The target was a VOC family protein from Cellvibrionales.

Target sequence: MDQKPLQRDIFQSAWVVDDVESASHFWAKNFGVGPFLLFDFGDAFSDILYRGEPGEFIVLLALAQSNRTQIELIQPISHPSVYRDSVSSGKTGFHHVCAWTSDFEADLVSFDSIGCPAALSARSGDTQFAYFDTRDLIGCMFEIVTRNEEVEELFRRVEDASINWDGSDPVRRSN

Starting binder sequence: MELTRSERRSRAAYPIIRYFRSRGRTSILDAWEAAKSFTDEEVDALLALDDEDEIDDLVEAGLEAKAA

Folding the sequences together gives this model.
Amino acid sequence: MDQKPLQRDIFQSAWVVDDVESASHFWAKNFGVGPFLLFDFGDAFSDILYRGEPGEFIVLLALAQSNRTQIELIQPISHPSVYRDSVSSGKTGFHHVCAWTSDFEADLVSFDSIGCPAALSARSGDTQFAYFDTRDLIGCMFEIVTRNEEVEELFRRVEDASINWDGSDPVRRSN
Amino acid sequence: MELTRSERRSRAAYPIIRYFRSRGRTSILDAWEAAKSFTDEEVDALLALDDEDEIDDLVEAGLEAKAA
């Protein structure tokens, strides 16, 4: 009668930071997490909704792989921002975990059904992502991102760079 | 409350990004590096303007001064 619970494949933990390059160097030097690949998505984001209203989504971000966990550092630039909902300007803080989605629209409905409609949703090409304001439930926001070959290749580049990394060149522009 | 220097500089990145985009330049990293190169006076001047053309002129002047 009851369906199996939806199993989430959580792969990422993310922090909001004041300066993404400085934070990447700090993590690399002090925690041995790296290298960080700095991604510049330019104007690639579209269909941006902030709490149901059209908005802007401009960020700088860096990714590094720490064993099975992807570490994301995010420097928000545009306003209003789902990141600034949690972490005030000038502060650093944990923001979200991220899981893959195989059915983005169904997951929007699923999170809405537990009282957490998307606080931000956007698209880049075939990739869609959304943040849900689950802070009152689990202490952080929850992100989903579509699983496709382009995103997996981007994340594989990050993972590959971490294999046998000797600490050199800890922060790299990747595009 | 007053914005910190860091907060003001971060906010100034937005008009620089807009200026870049109007000229077909989409790099956010380049815009952020430019914002970091502006003086506190240039940042304050940018944040005080509402008119898009005046903002663009000020950004252009600041960038030209840095290119020397």

All structures and effects described here came from computational prediction of the interface, not from measurement.

## Variant 1: S10V+T26N

S10V+T26N left predicted affinity about the same. In the binder's first helix, V10 rested against target I77, which serine had only grazed. In the following loop, N26 kept threonine's contact with target D43, added hydrogen bonds to it and reached G42. Binder I17 and L29 lost some packing, perhaps offsetting these gains. The starting design remained the parent sequence.

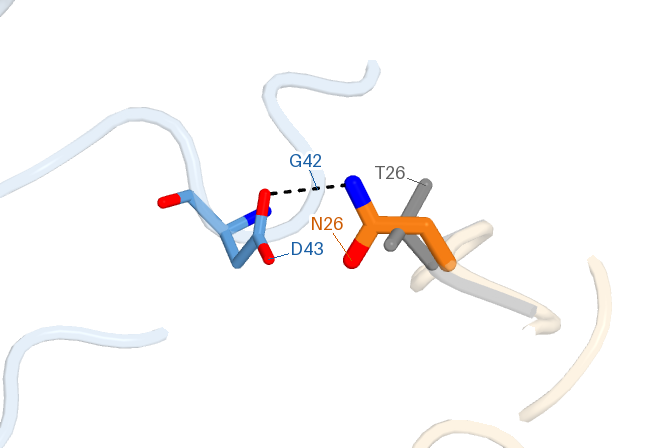
T26N near target G42 and D43, with the old side chain in gray, the new one in orange and target residues in blue. Each close-up shows one of several predicted models, with close polar atoms joined by dashes; the text counts only contacts that most of the models share.

## Variant 2: I28L

I28L, at the start of helix 2, was predicted to impair binding and was dropped. Like isoleucine, leucine made a backbone hydrogen bond to target D40 and lay against G42, I58 and L60. However, binder I17 lost target I58, and binder T26 lost target D43. The two side chains are isomers, so leucine's different branching may have unsettled its neighbours.

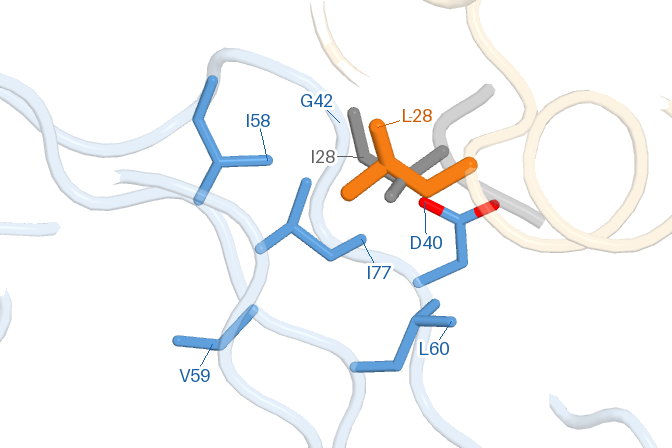
I28L among target D40, G42, I58, L60 and I77.

## Variant 3: E33V

With E33V, predicted affinity was essentially unchanged, and the parent sequence stayed. This helix 2 glutamate had sat near the similarly charged target E21. Valine removed that pairing but found no lasting partner, while binder K36 gained a salt bridge to target D19. The apparent repulsion had probably cost little.

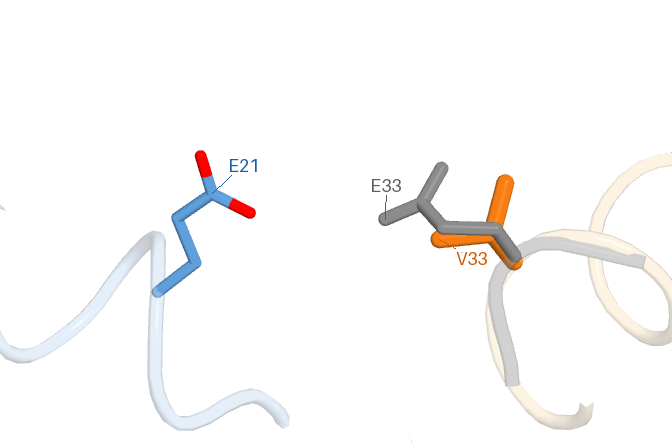
E33V beside target E21.

## Variant 4: T26H+D30E

T26H+D30E made no clear difference to predicted binding and was not kept. In the loop, H26 preserved the contact with target D43 and added a hydrogen bond. In helix 2, the longer E30 lost aspartate's salt bridge to target R173, while binder K36 paired with target D19. These changes may have cancelled, or each may have mattered little.

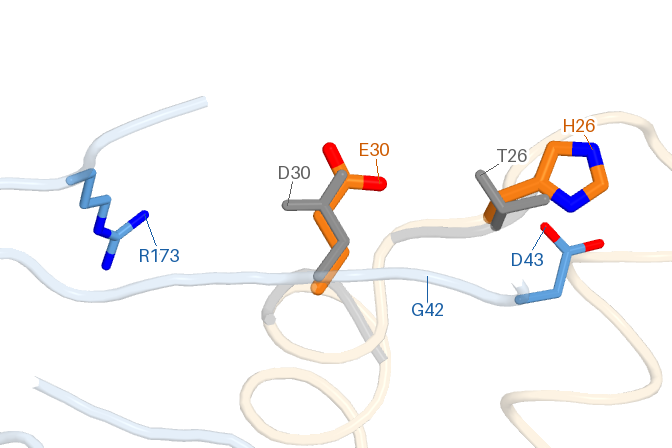
T26H+D30E with target G42, D43 and R173.

## Variant 5: L29D

The L29D variant was expected to be a far weaker binder and was discarded. From helix 2, leucine had covered target L38, D40, L60 and R173. With aspartate, the binder could not be placed reliably, so there were no new contacts to read. A likely cause was the cost of burying a charge against two leucines and beside another aspartate.

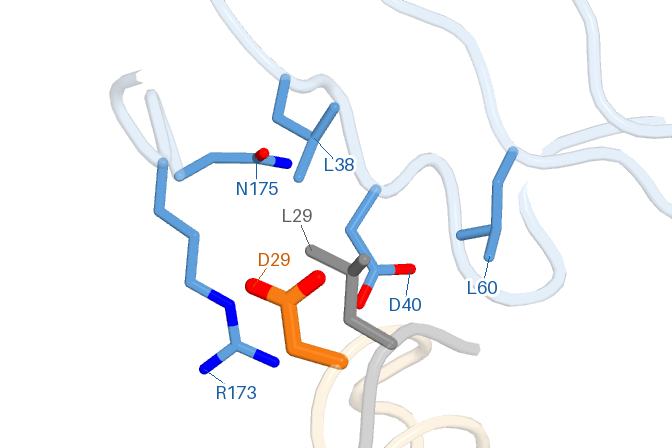
L29D laid onto the parent's pose, with target L38, D40, L60, R173 and N175.

## Variant 6: Y14H

Predicted affinity held roughly level with Y14H, leaving the parent sequence in place. Histidine preserved the hydrogen bond from helix 1 to target E56 but gave up tyrosine's packing against E56 and I58. That packing therefore seemed dispensable in this background.

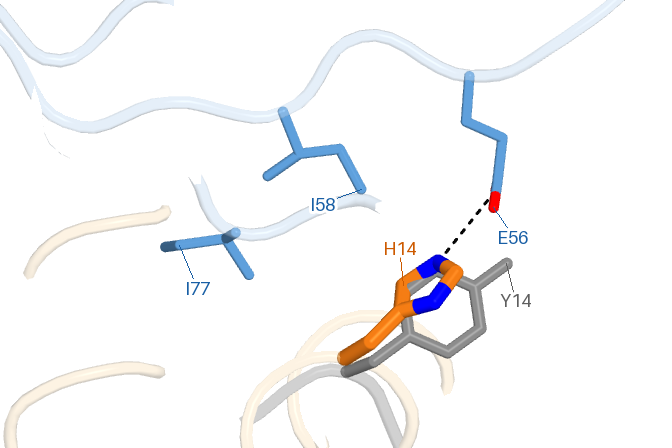
Y14H near target E56, I58 and I77.

## Variant 7: E7K

E7K lowered predicted affinity and was rejected. Both glutamate and lysine at this helix 1 position leaned on target S89, so the contacts did not explain the loss. Charge acts beyond touching distance, and the reversal may have suited the wider surroundings poorly.

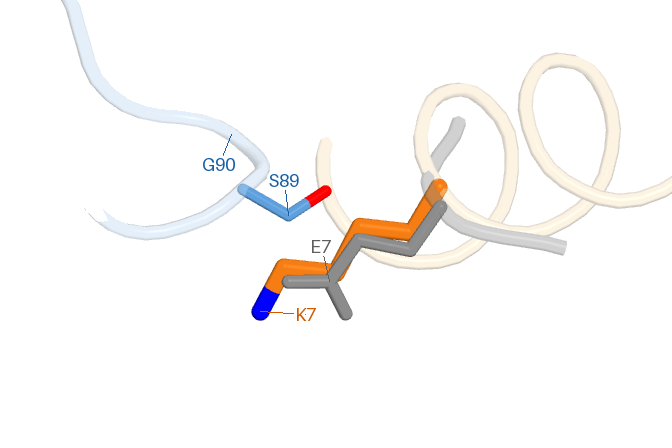
E7K beside target S89 and G90.

## Variant 8: L29Y

L29Y was predicted to improve binding, and this variant became the parent sequence. Tyrosine retained leucine's contacts with target L38, D40, L60 and R173, including the backbone hydrogen bond to D40. It also reached target F39 and hydrogen-bonded to the backbone of L61. The ring plausibly filled this partly hydrophobic patch more fully while offering a polar tip to the main chain.

Helix 1 changed too: binder A13 replaced I17 against target I77, binder S6 bonded to the backbone of target D18, and binder E7 formed a salt bridge with target R84. That nearby arginine offered a possible reason for the earlier E7K result.

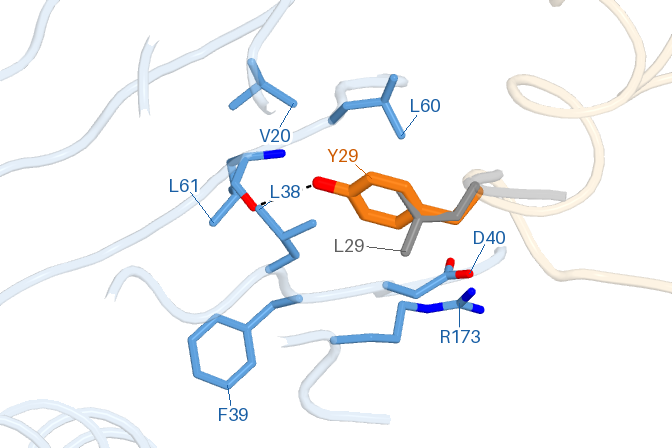
L29Y among target L38, F39, D40, L60, L61 and R173.

## Variant 9: I28V+A61R

Predicted affinity was higher with I28V+A61R, and both mutations were carried forward. Valine, one carbon smaller than isoleucine, held the same backbone hydrogen bond to target D40 and the same packing against G42, I58 and L60. Binder position 61, in helix 4, had no stable target contact before or after, and binder D30 lost its salt bridge to target R173.

The contacts did not account for the gain. Valine's location made it the likelier contributor, but neither mutation was tested alone.

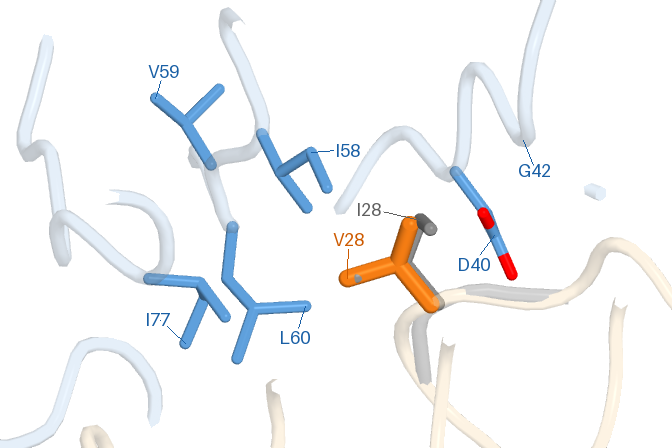
I28V surrounded by target D40, G42, I58, L60 and I77.

## Variant 10: M1Y+A13L

M1Y+A13L sharply lowered predicted affinity and was set aside. At the binder's N terminus, tyrosine lost methionine's glancing contact with target S89 and K91. In helix 1, L13 touched target I77 as alanine had, but the helix lost polar links to target D18, R84 and Q75. The bulkier leucine may have wedged it away, although the pair could not separate that effect from M1Y.

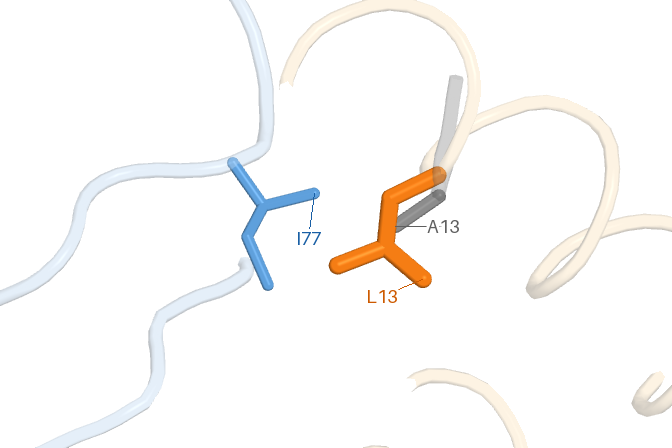
A13L next to target I77.

## Variant 11: M1Q+V28A

M1Q+V28A was expected to give a weaker binder, so the parent sequence was retained. Glutamine at the N terminus made no lasting contact. A28 still formed the backbone hydrogen bond to target D40 but lost valine's packing against G42, I58 and L60. A lone methyl group was probably too small for this hydrophobic site, though M1Q may have contributed.

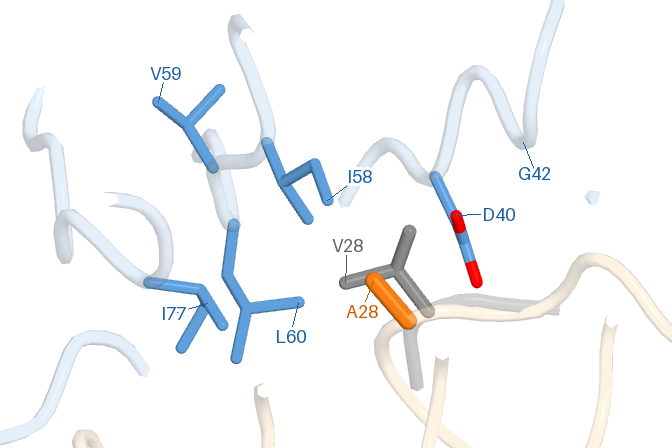
V28A with target D40, G42, I58, L60 and I77.

## Variant 12: W32L

W32L was predicted to impair binding severely and was not adopted. Tryptophan in helix 2 had spanned target L60 and Q75. Leucine kept L60 but exchanged Q75 for I77, and binder A13 lost its own contact with that isoleucine. Hydrophobicity alone seemed insufficient here, and engaging the polar target Q75 may have been important.

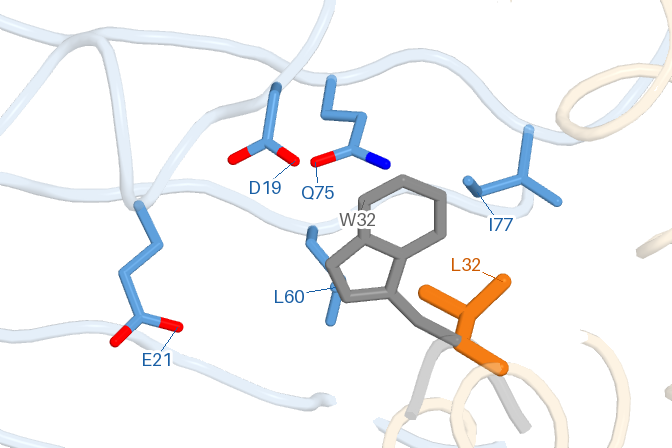
W32L near target D19, E21, L60, Q75 and I77.

## Variant 13: S10V+S27D

Predicted affinity was much lower for S10V+S27D, which was discarded. In helix 1, valine traded serine's hydrogen bond to target Q75 for packing against I77. In the loop, D27 replaced a hydrogen bond to target D40 with a close approach of two negative charges. Helix 1 also lost links to target D18, R84 and S89.

S10V had been tolerated in variant 1, which cast suspicion on S27D. However, binder S10 had not then been bonded to target Q75, so both mutations could have hurt here.

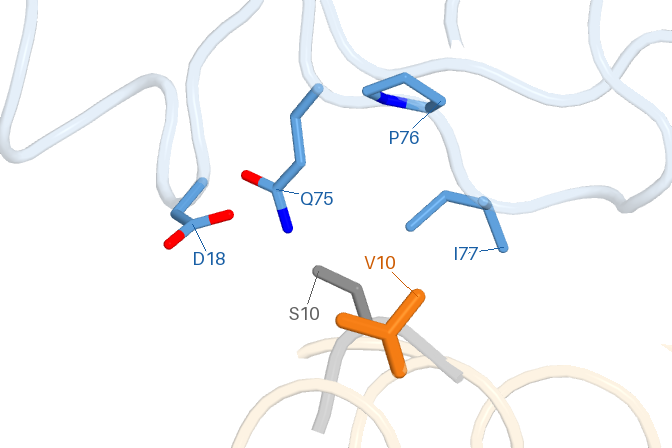
S10V beside target D18, Q75, P76 and I77.

## Variant 14: L3H+R11T

L3H+R11T was predicted to weaken binding and went no further. Binder L3, in the N-terminal loop, had only brushed target S89, whereas R11 in helix 1 had lain against target H79 and hydrogen-bonded to S89. Neither replacement held a target contact. Losing arginine's long reach was the more plausible cause, though it was not isolated.

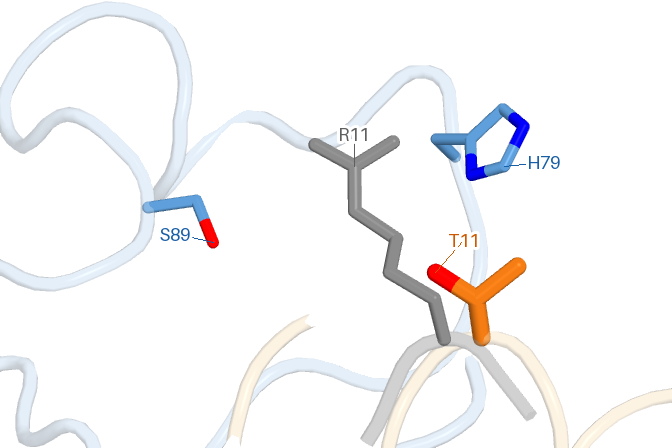
R11T with target H79 and S89.

## Variant 15: Y29R+W32H

The Y29R+W32H variant was expected to be a much weaker binder and was rejected. In the parent, Y29 had contacted target D40, L60 and R173, and W32 had contacted target L60 and Q75. The variant yielded no trustworthy bound arrangement. Making both residues over target L60 more polar, while placing a positive charge near target R173, may have undermined helix 2.

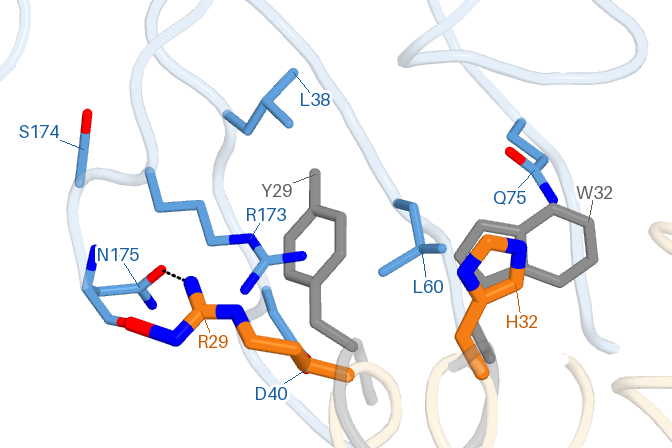
Y29R+W32H with target L38, D40, L60, Q75 and R173.

## Variant 16: E7P+Y29H

With E7P+Y29H, predicted affinity fell steeply, and the parent sequence stood. Proline still touched target S89 but lost the salt bridge to R84, and its missing backbone NH could have disturbed helix 1. H29 kept its backbone bond to target D40 and hydrogen-bonded to R173, yet no longer covered L60. Either mutation could have driven the decline.

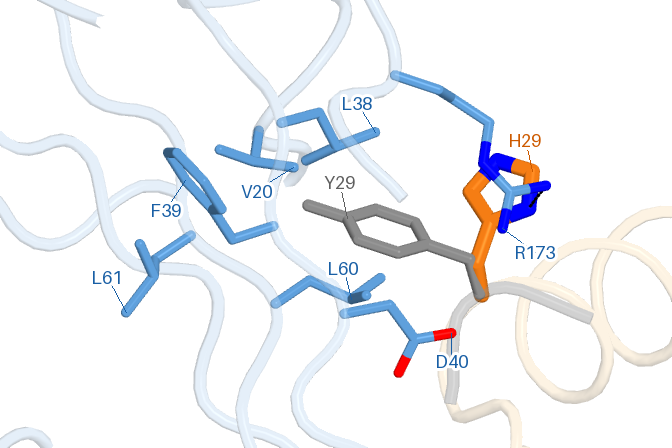
Y29H among target L38, F39, D40, L60 and R173.

## Variant 17: I17L+W32N

I17L+W32N raised predicted affinity, and both mutations were kept. In helix 1, L17 met target I58 as isoleucine had. N32 stayed against target L60 and replaced tryptophan's packing on Q75 with a hydrogen bond. Binder E7 and S10 gained bonds to the backbones of target G90 and P76, respectively, although binder S6 lost its bond to the backbone of target D18.

Set beside W32L, this suggested that engaging target Q75 mattered more than bulk at position 32. The share due to I17L remained unknown.

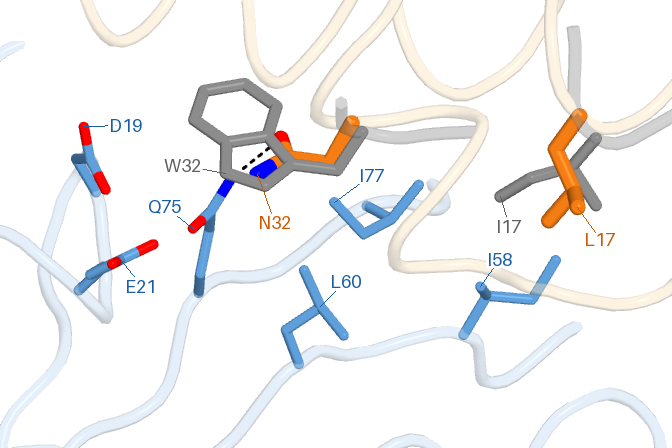
I17L+W32N near target I58, L60, Q75 and I77.

## The final design

The best design was variant 17, which carried I17L+I28V+L29Y+W32N+A61R relative to the start and had far higher predicted affinity, with a confidently modelled interface.

Final binder sequence: MELTRSERRSRAAYPILRYFRSRGRTSVYDANEAAKSFTDEEVDALLALDDEDEIDDLVERGLEAKAA

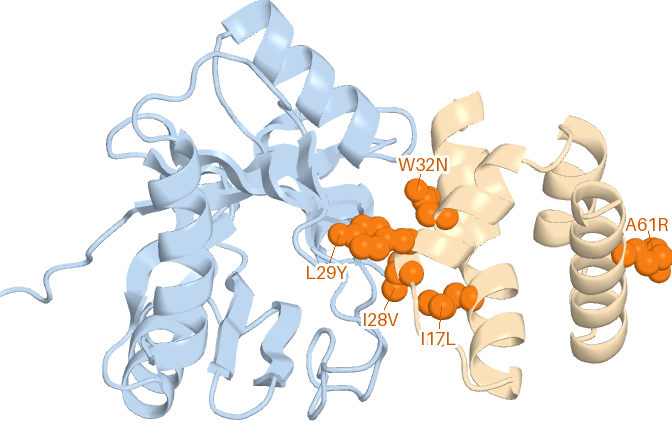
The whole final complex, with the target in pale blue, the binder in pale orange and side chains that differ from the start as orange spheres.

## What this target wants from a binder

The predictions favored a hydrophobic centre at binder positions 28 and 29, both tied through their backbones to target D40. Position 28 suited a compact, beta-branched side chain, valine or isoleucine, against target I58 and L60. Position 29 did best with tyrosine over target L38, F39, L60 and R173, the only gain traced to a single mutation. Position 32 suited a residue that reached both target L60 and Q75, as asparagine and tryptophan did.

Around that centre, the favored designs kept polar partners: binder E7 for target R84, S10 for target Q75, R11 for target H79 and S89, and S27 for target D40. They also kept a small alanine at position 13. Most of this evidence came from paired mutations. Binder positions 14, 26, 30 and 33 tolerated the replacements tried.

The predictions argued against lysine at binder position 7, leucine at 28 or 32, and aspartate at 29. Less directly, they disfavored proline at 7, added bulk at 13, a negative charge at 27, alanine at 28, and arginine or histidine at 29.